Biochemist: The target is a tetratricopeptide repeat protein from an unclassified Okeania.

Target sequence: MRRFALYQESLQACDKVLEINPNAYWAWNVRGNVLNSLMRIEEALESYNKSLEIKPDYYYAWNGRCWAFNDLQKYQEALNSCDKAIEIAPNSVWPWNNRGVSLQGLKRYDEALDSFDKAIEIDPNNQKAINNRKELLDNFKQKL

Starting minibinder: MNEEEYTEEDFKKMKEKAKEAADNTGSISEDDVREIAREGAEQGFSKKQILALIFGFILQSLR

Predicted complex (target, then binder):
Amino acid sequence: MRRFALYQESLQACDKVLEINPNAYWAWNVRGNVLNSLMRIEEALESYNKSLEIKPDYYYAWNGRCWAFNDLQKYQEALNSCDKAIEIAPNSVWPWNNRGVSLQGLKRYDEALDSFDKAIEIDPNNQKAINNRKELLDNFKQKL
Amino acid sequence: MNEEEYTEEDFKKMKEKAKEAADNTGSISEDDVREIAREGAEQGFSKKQILALIFGFILQSLR
């Protein structure tokens, strides 16, 4: 109840913000995040794109696009979005981890490893990046 | 309804509560969280609604 209820409350709060101020790019991004977490990925992309129409250098929304495209297994589009987020905010953990996922999906394993290593360098306690790196290395060892 | 009603302690509690619910381990920009809280307060949103907005924001760190 708590996590699902927060998703619905967050979405409702976003819609109220956007009713009052349709140019609230951060709210479009939050809306995208909630929709993506609810697996309403195409709606999430629409929200992230609206955020970026308003503020093209809002790196959170670029990372959100990367996240959404990865979930759709559109790895090249995800990589392009993550690279944009990194260009804007190179010390943010989230785009580096998502970039690793994109590159792994494109079977560019050395570059994926580098991206996960960057994420861990920025935040050594980021469990998602640590787990992703381990899974990638397990696959690499299996090939050796 | 104004920003002066938010203490640093209230702010941290909202961030940690949303972080716990989102089960995230990444860094969150305190300035961005503060901006969400400020705008929500200016529009008369309840603390619960502002928490929900912050929760939605930090979902970003789960990916």
């Amino acid at each position: 109840m708590r996590r699902f209820a927060l998703y619905q409350e967050s979405l409702q709060a976003c819609d109220k913000v956007l009713e009052i101020n349709p140019n609230a790019y951060w709210a479009w991004n939050v809306r995208g995040n909630v929709l993506n977490s609810l697996m309403r990925i195409e709606e999430a992309l629409e929200s992230y794109n609206k955020s970026l129409e308003i503020k093209p250098d809002y790196y959170y929304a670029w990372n959100g696009r990367c996240w959404a495209f990865n979930d759709l297994q559109k790895y090249q589009e995800a990589l392009n979005s993550c690279d944009k987020a990194i260009e804007i905010a190179p010390n943010s953990v989230w785009p580096w981890n998502n970039r690793g996922v994109s590159l792994q999906g494109l079977k560019r394993y050395d570059e994926a490893l580098d991206s996960f290593d960057k994420a861990i360098e920025i935040d050594p306690n980021n469990q998602k990046a640590i787990n992703n790196r381990k899974e990638l290395l397990d696959n690499f060892k299996q090939k050796l | 309804m104004n920003e002066e009603e938010y203490t640093e302690e209230d702010f941290k509690k909202m961030k940690e509560k949303a972080k716990e619910a989102a089960d995230n381990t990444g860094s969150i920009s305190e300035d961005d969280v503060r901006e969400i809280a400020r705008e929500g307060a200016e529009q008369g949103f309840s603390k619960k609604q502002i928490l929900a907005l912050i929760f939605g924001f930090i979902l970003q760190s789960l990916r």

Structural biologist: All structures and outcomes here come from computed predictions of the interface, not from measurements.

Biochemist: The first trial is A52L, in binder helix 3. What does the alanine touch, and how does leucine fare?

Structural biologist: A52 rests against target E9 and S10, with a backbone hydrogen bond to S10. Predicted binding is essentially unchanged, so the starting design remains the parent, the design each mutation is built on. Leucine keeps those contacts and reaches target L6, but gains and losses elsewhere may cancel any benefit.

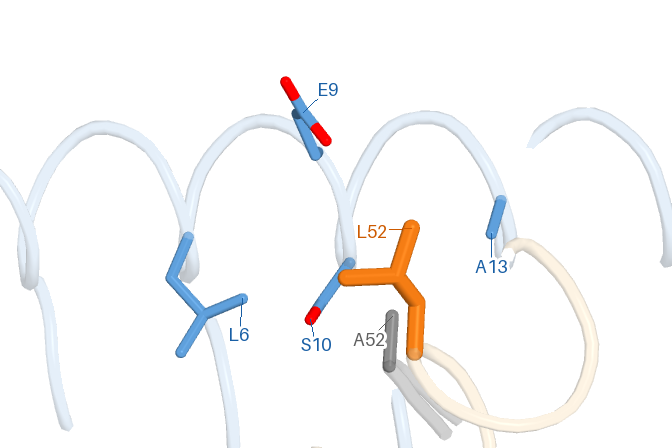
Binder A52L beside target L6, E9, S10 and A13, with the old side chain gray, the new one orange and target residues blue. In every panel, a dashed line is a polar contact in that particular model; the text counts only contacts that most of the models share.

Biochemist: What about its neighbor, with L53T?

Structural biologist: L53 sits against a hydrophobic patch formed by target A13, C14, V17 and W26. Predicted affinity falls sharply. The binder can no longer be placed reliably, so there are no new contacts to interpret. Threonine is probably too short and polar for this patch.

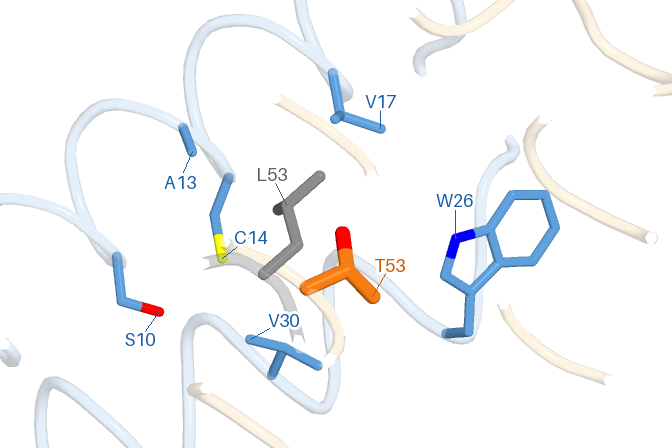
Binder L53T with target A13, C14, V17 and W26.

Biochemist: How does I36M, in helix 2, turn out?

Structural biologist: I36 leans on the ring of target W26. The mutant is a much poorer predicted binder. Methionine still meets W26, while binder Q60 loses its packing against target Y60 and binder R63 its backbone hydrogen bond to target N97. Methionine's flexibility may be costly, but the local contacts don't explain so large a drop.

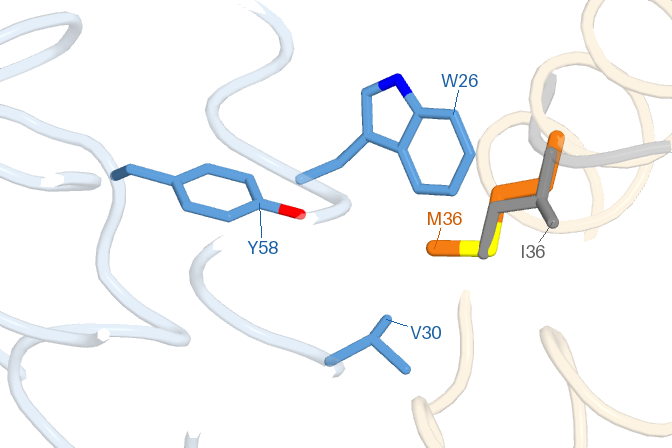
Binder I36M near target W26, V30 and Y58.

Biochemist: And F57V, back in helix 3?

Structural biologist: F57 lies against target V30 and Y60, and its backbone hydrogen-bonds to target N33. Valine is predicted to impair binding severely, and no dependable bound arrangement emerges. A small branched side chain presumably cannot fill the space that the ring occupies.

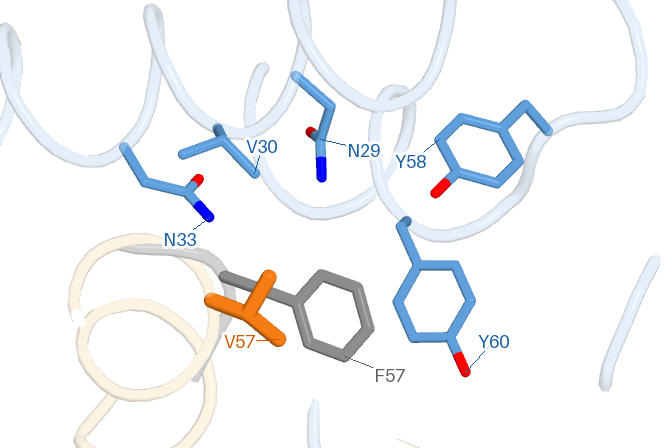
Binder F57V with target V30, N33, Y58 and Y60.

Biochemist: What happens with L53I?

Structural biologist: This replaces the leucine on target A13, C14, V17 and W26 with its isomer. Predicted binding is weaker. Isoleucine retains A13 and W26 and adds target V30, but gives up C14 and V17. Shape seems to matter alongside hydrophobicity: isoleucine and threonine both branch next to the backbone, and neither matches leucine.

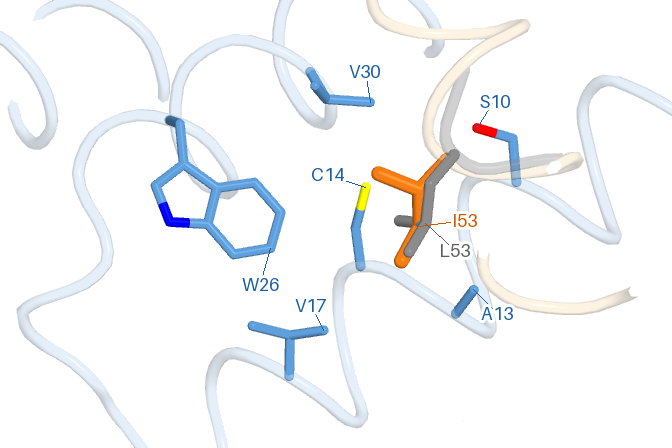
Binder L53I among target A13, C14, V17, W26 and V30.

Biochemist: The next trial pairs V33A/Q60G. Where do those residues sit?

Structural biologist: V33, in helix 2, has no consistent target contact. Q60, in helix 3, hydrogen-bonds to target N29, N33 and the Y60 backbone, and packs against target Y60 and W94. Predicted affinity rises, and this becomes the parent.

A33 still makes no lasting contact, and G60 only grazes target N33, N63 and W67. Binder M14 and K17 now reach target L6, and binder N24 reaches target W94, although some contacts with target R3 and N33 disappear. Removing glutamine may let the binder settle differently, but neither mutation is tested alone, so the credit belongs to the pair.

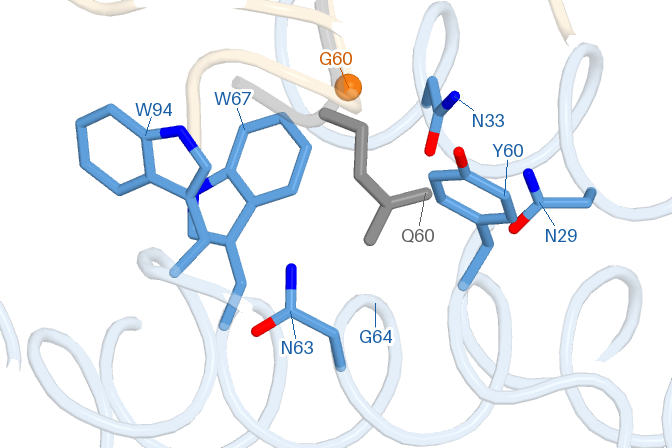
Binder Q60G with target N29, N33, Y60, N63, W67 and W94.

Biochemist: On that parent, what does A52V do?

Structural biologist: The alanine again lies against target E9 and S10. Valine makes a poorer predicted binder. Its own contacts match alanine's, but binder M14 loses target L6, and binder K48 no longer packs against target E9. Since leucine is tolerated on the earlier parent, I suspect valine's branching, which suits helices poorly, more than its size.

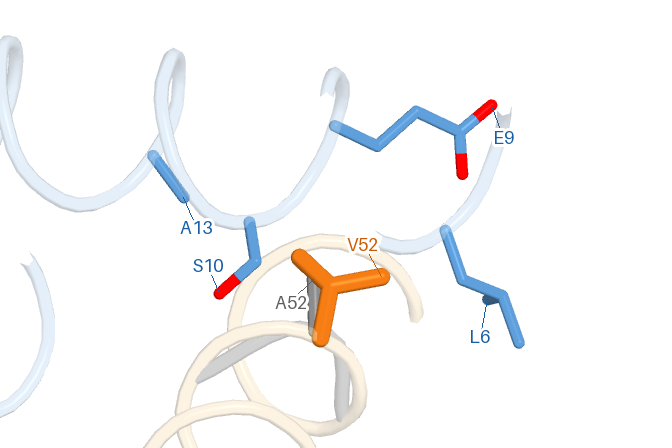
Binder A52V beside target L6, E9, S10 and A13.

Biochemist: How about M14R/S27R?

Structural biologist: M14, in helix 1, touches target L6, while loop residue S27 hydrogen-bonds to target D123 through both backbone and side chain. Predicted binding is far weaker. Neither arginine finds a stable partner, and the binder shifts, with its K17 leaving target L6 and its N24 leaving target W94. Long, charged side chains may disrupt either site; this trial cannot separate them.

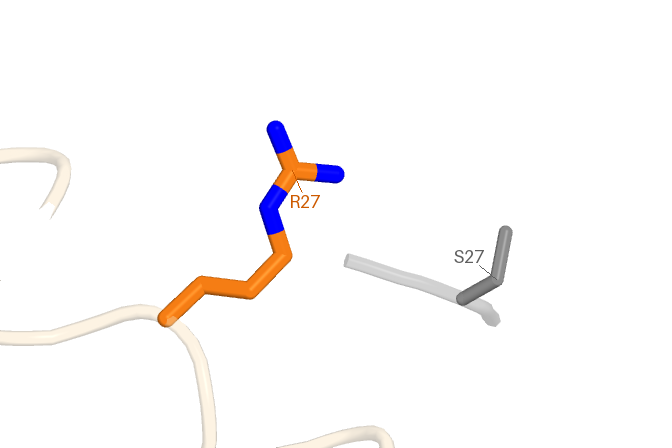
Binder S27R, with the old binder laid onto the new pose and no target residue near enough to draw.

Biochemist: What comes of L62V, at the end of helix 3?

Structural biologist: L62 only brushes target W94. Predicted affinity holds about level, and the parent stays. Valine makes fuller contact with W94, and binder R63 gains a hydrogen bond to target S37, so added contacts need not mean stronger predicted binding.

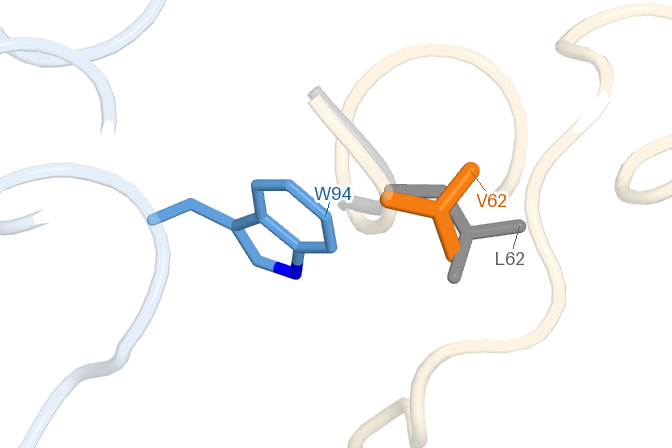
Binder L62V next to target W94.

Biochemist: And N24L, in the loop after helix 1?

Structural biologist: N24 nestles against target W94 and K128. The mutation is predicted to impair binding greatly. Leucine keeps W94 but loses K128, and binder L59 parts from target S37. A compact polar residue may suit this partly charged surface better.

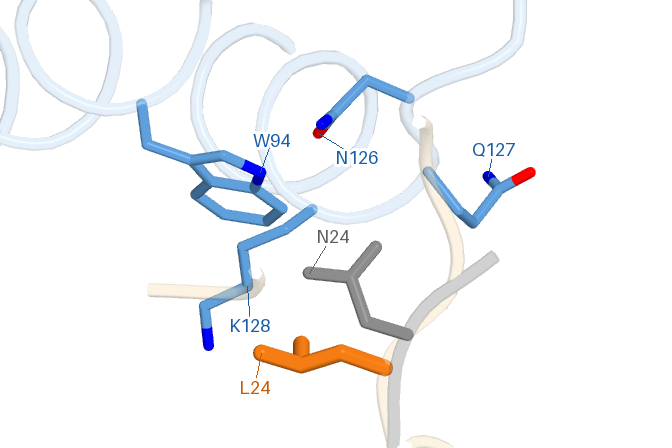
Binder N24L with target W94, N126, Q127 and K128.

Biochemist: In the same loop, what does G26Y do?

Structural biologist: G26 makes only glancing contact with target D123 and N126. Predicted affinity falls steeply. Tyrosine merely skims D123, while binder S27 loses its backbone hydrogen bond to that residue and binder K17 loses target L6. The loop may need a backbone shape that glycine adopts most easily.

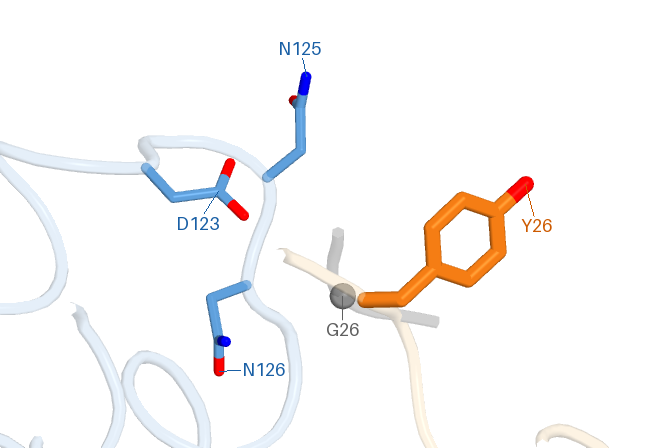
Binder G26Y near target D123, N125 and N126.

Biochemist: What about G40A, in helix 2?

Structural biologist: G40 has no persistent contact with the target. Predicted binding is stronger, so G40A joins V33A/Q60G in the parent. Alanine has no persistent contact either, though binder R63 gains a hydrogen bond to target S37. Alanine favors helices more than glycine does, so it plausibly steadies the segment presenting binder I36 and E39 to target W26.

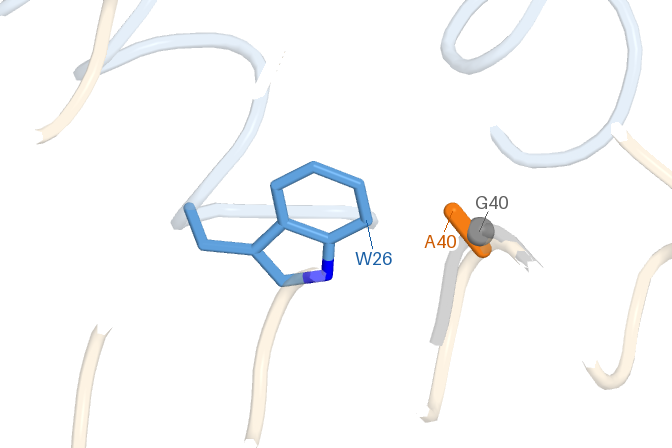
Binder G40A with target W26.

Biochemist: How does A21L fare in helix 1?

Structural biologist: A21 sits against target R3. The result is a poorer predicted binder. Leucine still touches R3, and binder T25 gains a hydrogen bond to the target N125 backbone, but binder L59 and R63 both lose target S37. The extra bulk may nudge the binder out of position.

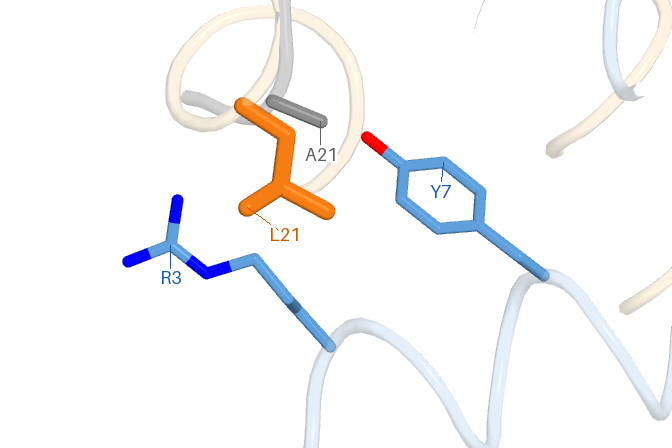
Binder A21L beside target R3 and Y7.

Biochemist: Then A22I/Q49D?

Structural biologist: A22, in helix 1, lightly touches target K128, and Q49, in helix 3, skims target A13 and K16. Predicted affinity falls. D49 packs against both and forms a salt bridge with K16, while I22 just reaches target Y7. Elsewhere, contacts with target L6, S37 and N63 are lost. Those losses may outweigh the salt bridge, but neither mutation can be blamed individually.

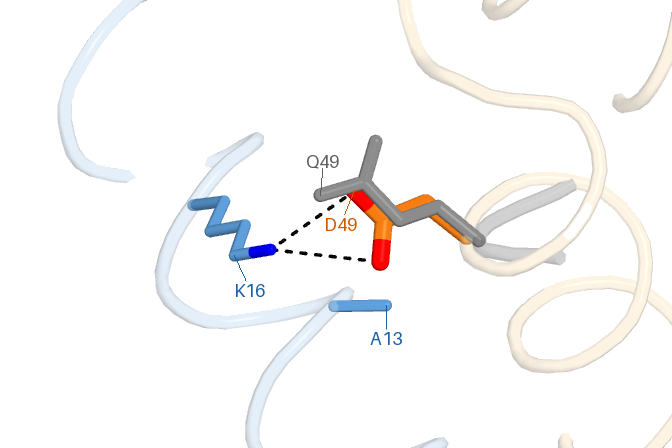
Binder Q49D with target A13 and K16.

Biochemist: What does E3P do, near the binder's amino terminus?

Structural biologist: E3 lies in a loop with no regular target partner. Predicted binding stays much the same, so the mutation is not kept. Proline finds no partner either, and binder R63 loses its hydrogen bond to target S37. This position probably contributes little to the interface.

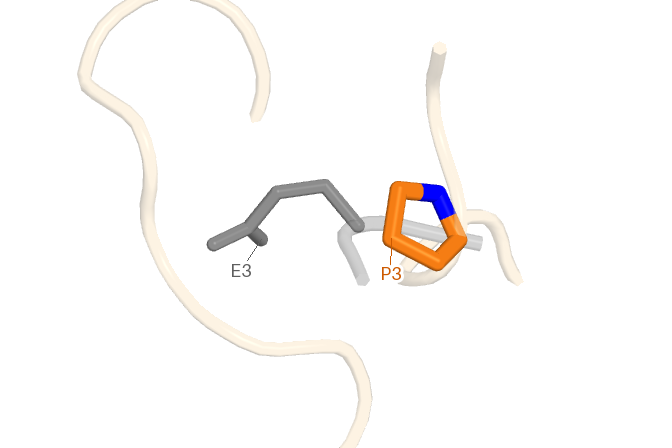
Binder E3P, with no target residue close enough to show.

Biochemist: And R63K, at the other end?

Structural biologist: R63 lies against target W67, hydrogen-bonds to target S37, and bonds through its backbone to target N63 and N98. There is no clear change in predicted affinity, and the parent keeps arginine. Lysine retains W67 and N98 but sits near the like charge of target K128. The S37 and N63 bonds appear dispensable.

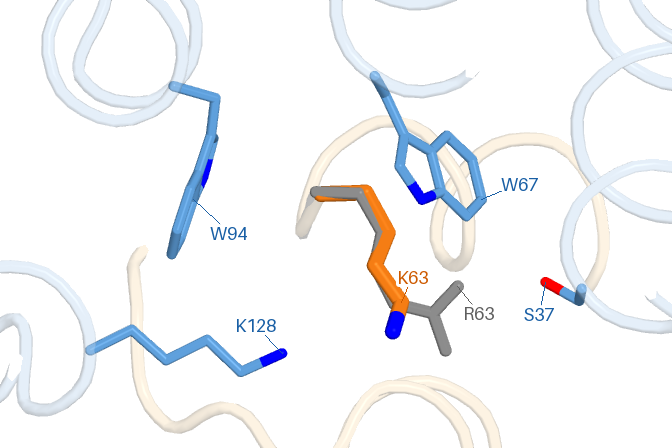
Binder R63K among target S37, W67, W94 and K128.

Biochemist: What is the result for G26F?

Structural biologist: This is the loop glycine at the fringe of target D123 and N126. Predicted binding is much weaker. Phenylalanine settles against target N125, and binder R63 loses its bond to target S37. Tyrosine and phenylalanine fare alike, which points to ring bulk or lost backbone freedom rather than tyrosine's hydroxyl.

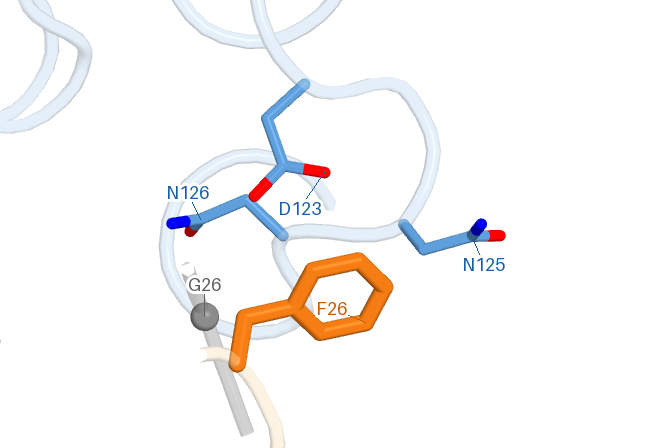
Binder G26F near target D123, N125 and N126.

Biochemist: How does F57W turn out?

Structural biologist: In this parent, F57 contacts target V30 and Y60. Tryptophan is predicted to impair binding. It keeps both contacts and adds a hydrogen bond to target Y58 and a backbone one to target N33, yet binder L59 and R63 lose target S37. Taken with valine, this suggests a site sized for phenylalanine.

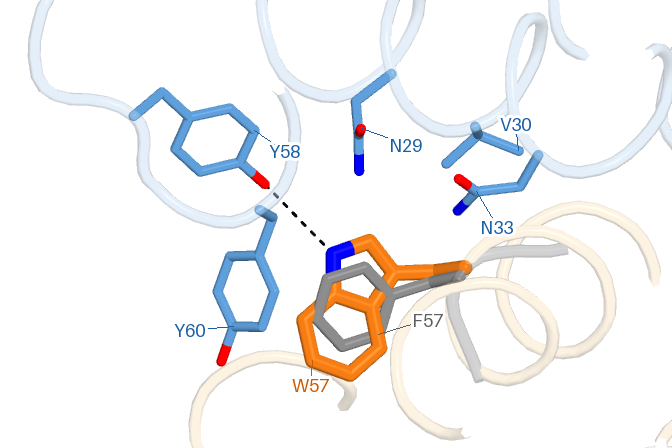
Binder F57W with target V30, N33, Y58 and Y60.

Biochemist: Which design comes out best overall?

Structural biologist: The one carrying V33A/G40A/Q60G. It is a far better predicted binder than the starting design, and its interface is modelled with confidence.

Final sequence: MNEEEYTEEDFKKMKEKAKEAADNTGSISEDDAREIAREAAEQGFSKKQILALIFGFILGSLR

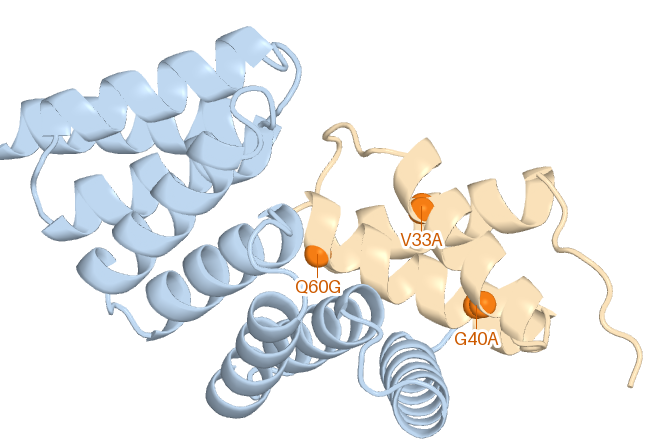
The whole final complex, with the target pale blue, the binder pale orange and the side chains changed by V33A/G40A/Q60G as orange spheres.

Biochemist: So what does this target want from a binder?

Structural biologist: The predictions favor a closely fitted hydrophobic face on helix 3: leucine at 53 for target A13, C14, V17 and W26, and phenylalanine at 57 for target V30 and Y60. On helix 2, they prefer isoleucine to methionine at 36, against target W26. Binder F45 and F55 extend the packing, while binder D32, E39 and K48 make polar links to target Y60, W26 and E9, respectively, though no trial tests those positions.

In the binder's loop, the predictions favor keeping N24 against target W94 and K128, glycine at 26, and probably S27 beside target D123. They also favor alanine at 40, and alanine at 33 together with glycine at 60, although none of these grips the target directly. Binder positions 3, 62 and 63 tolerate the changes tried.

They argue against branching next to the backbone at binder positions 52 and 53, aromatic rings at 26, leucine at 21 or 24, paired arginines at 14 and 27, and resizing the side chain at 57. An added hydrogen bond or salt bridge does not ensure stronger predicted binding; the fit of the whole binder appears to count for more.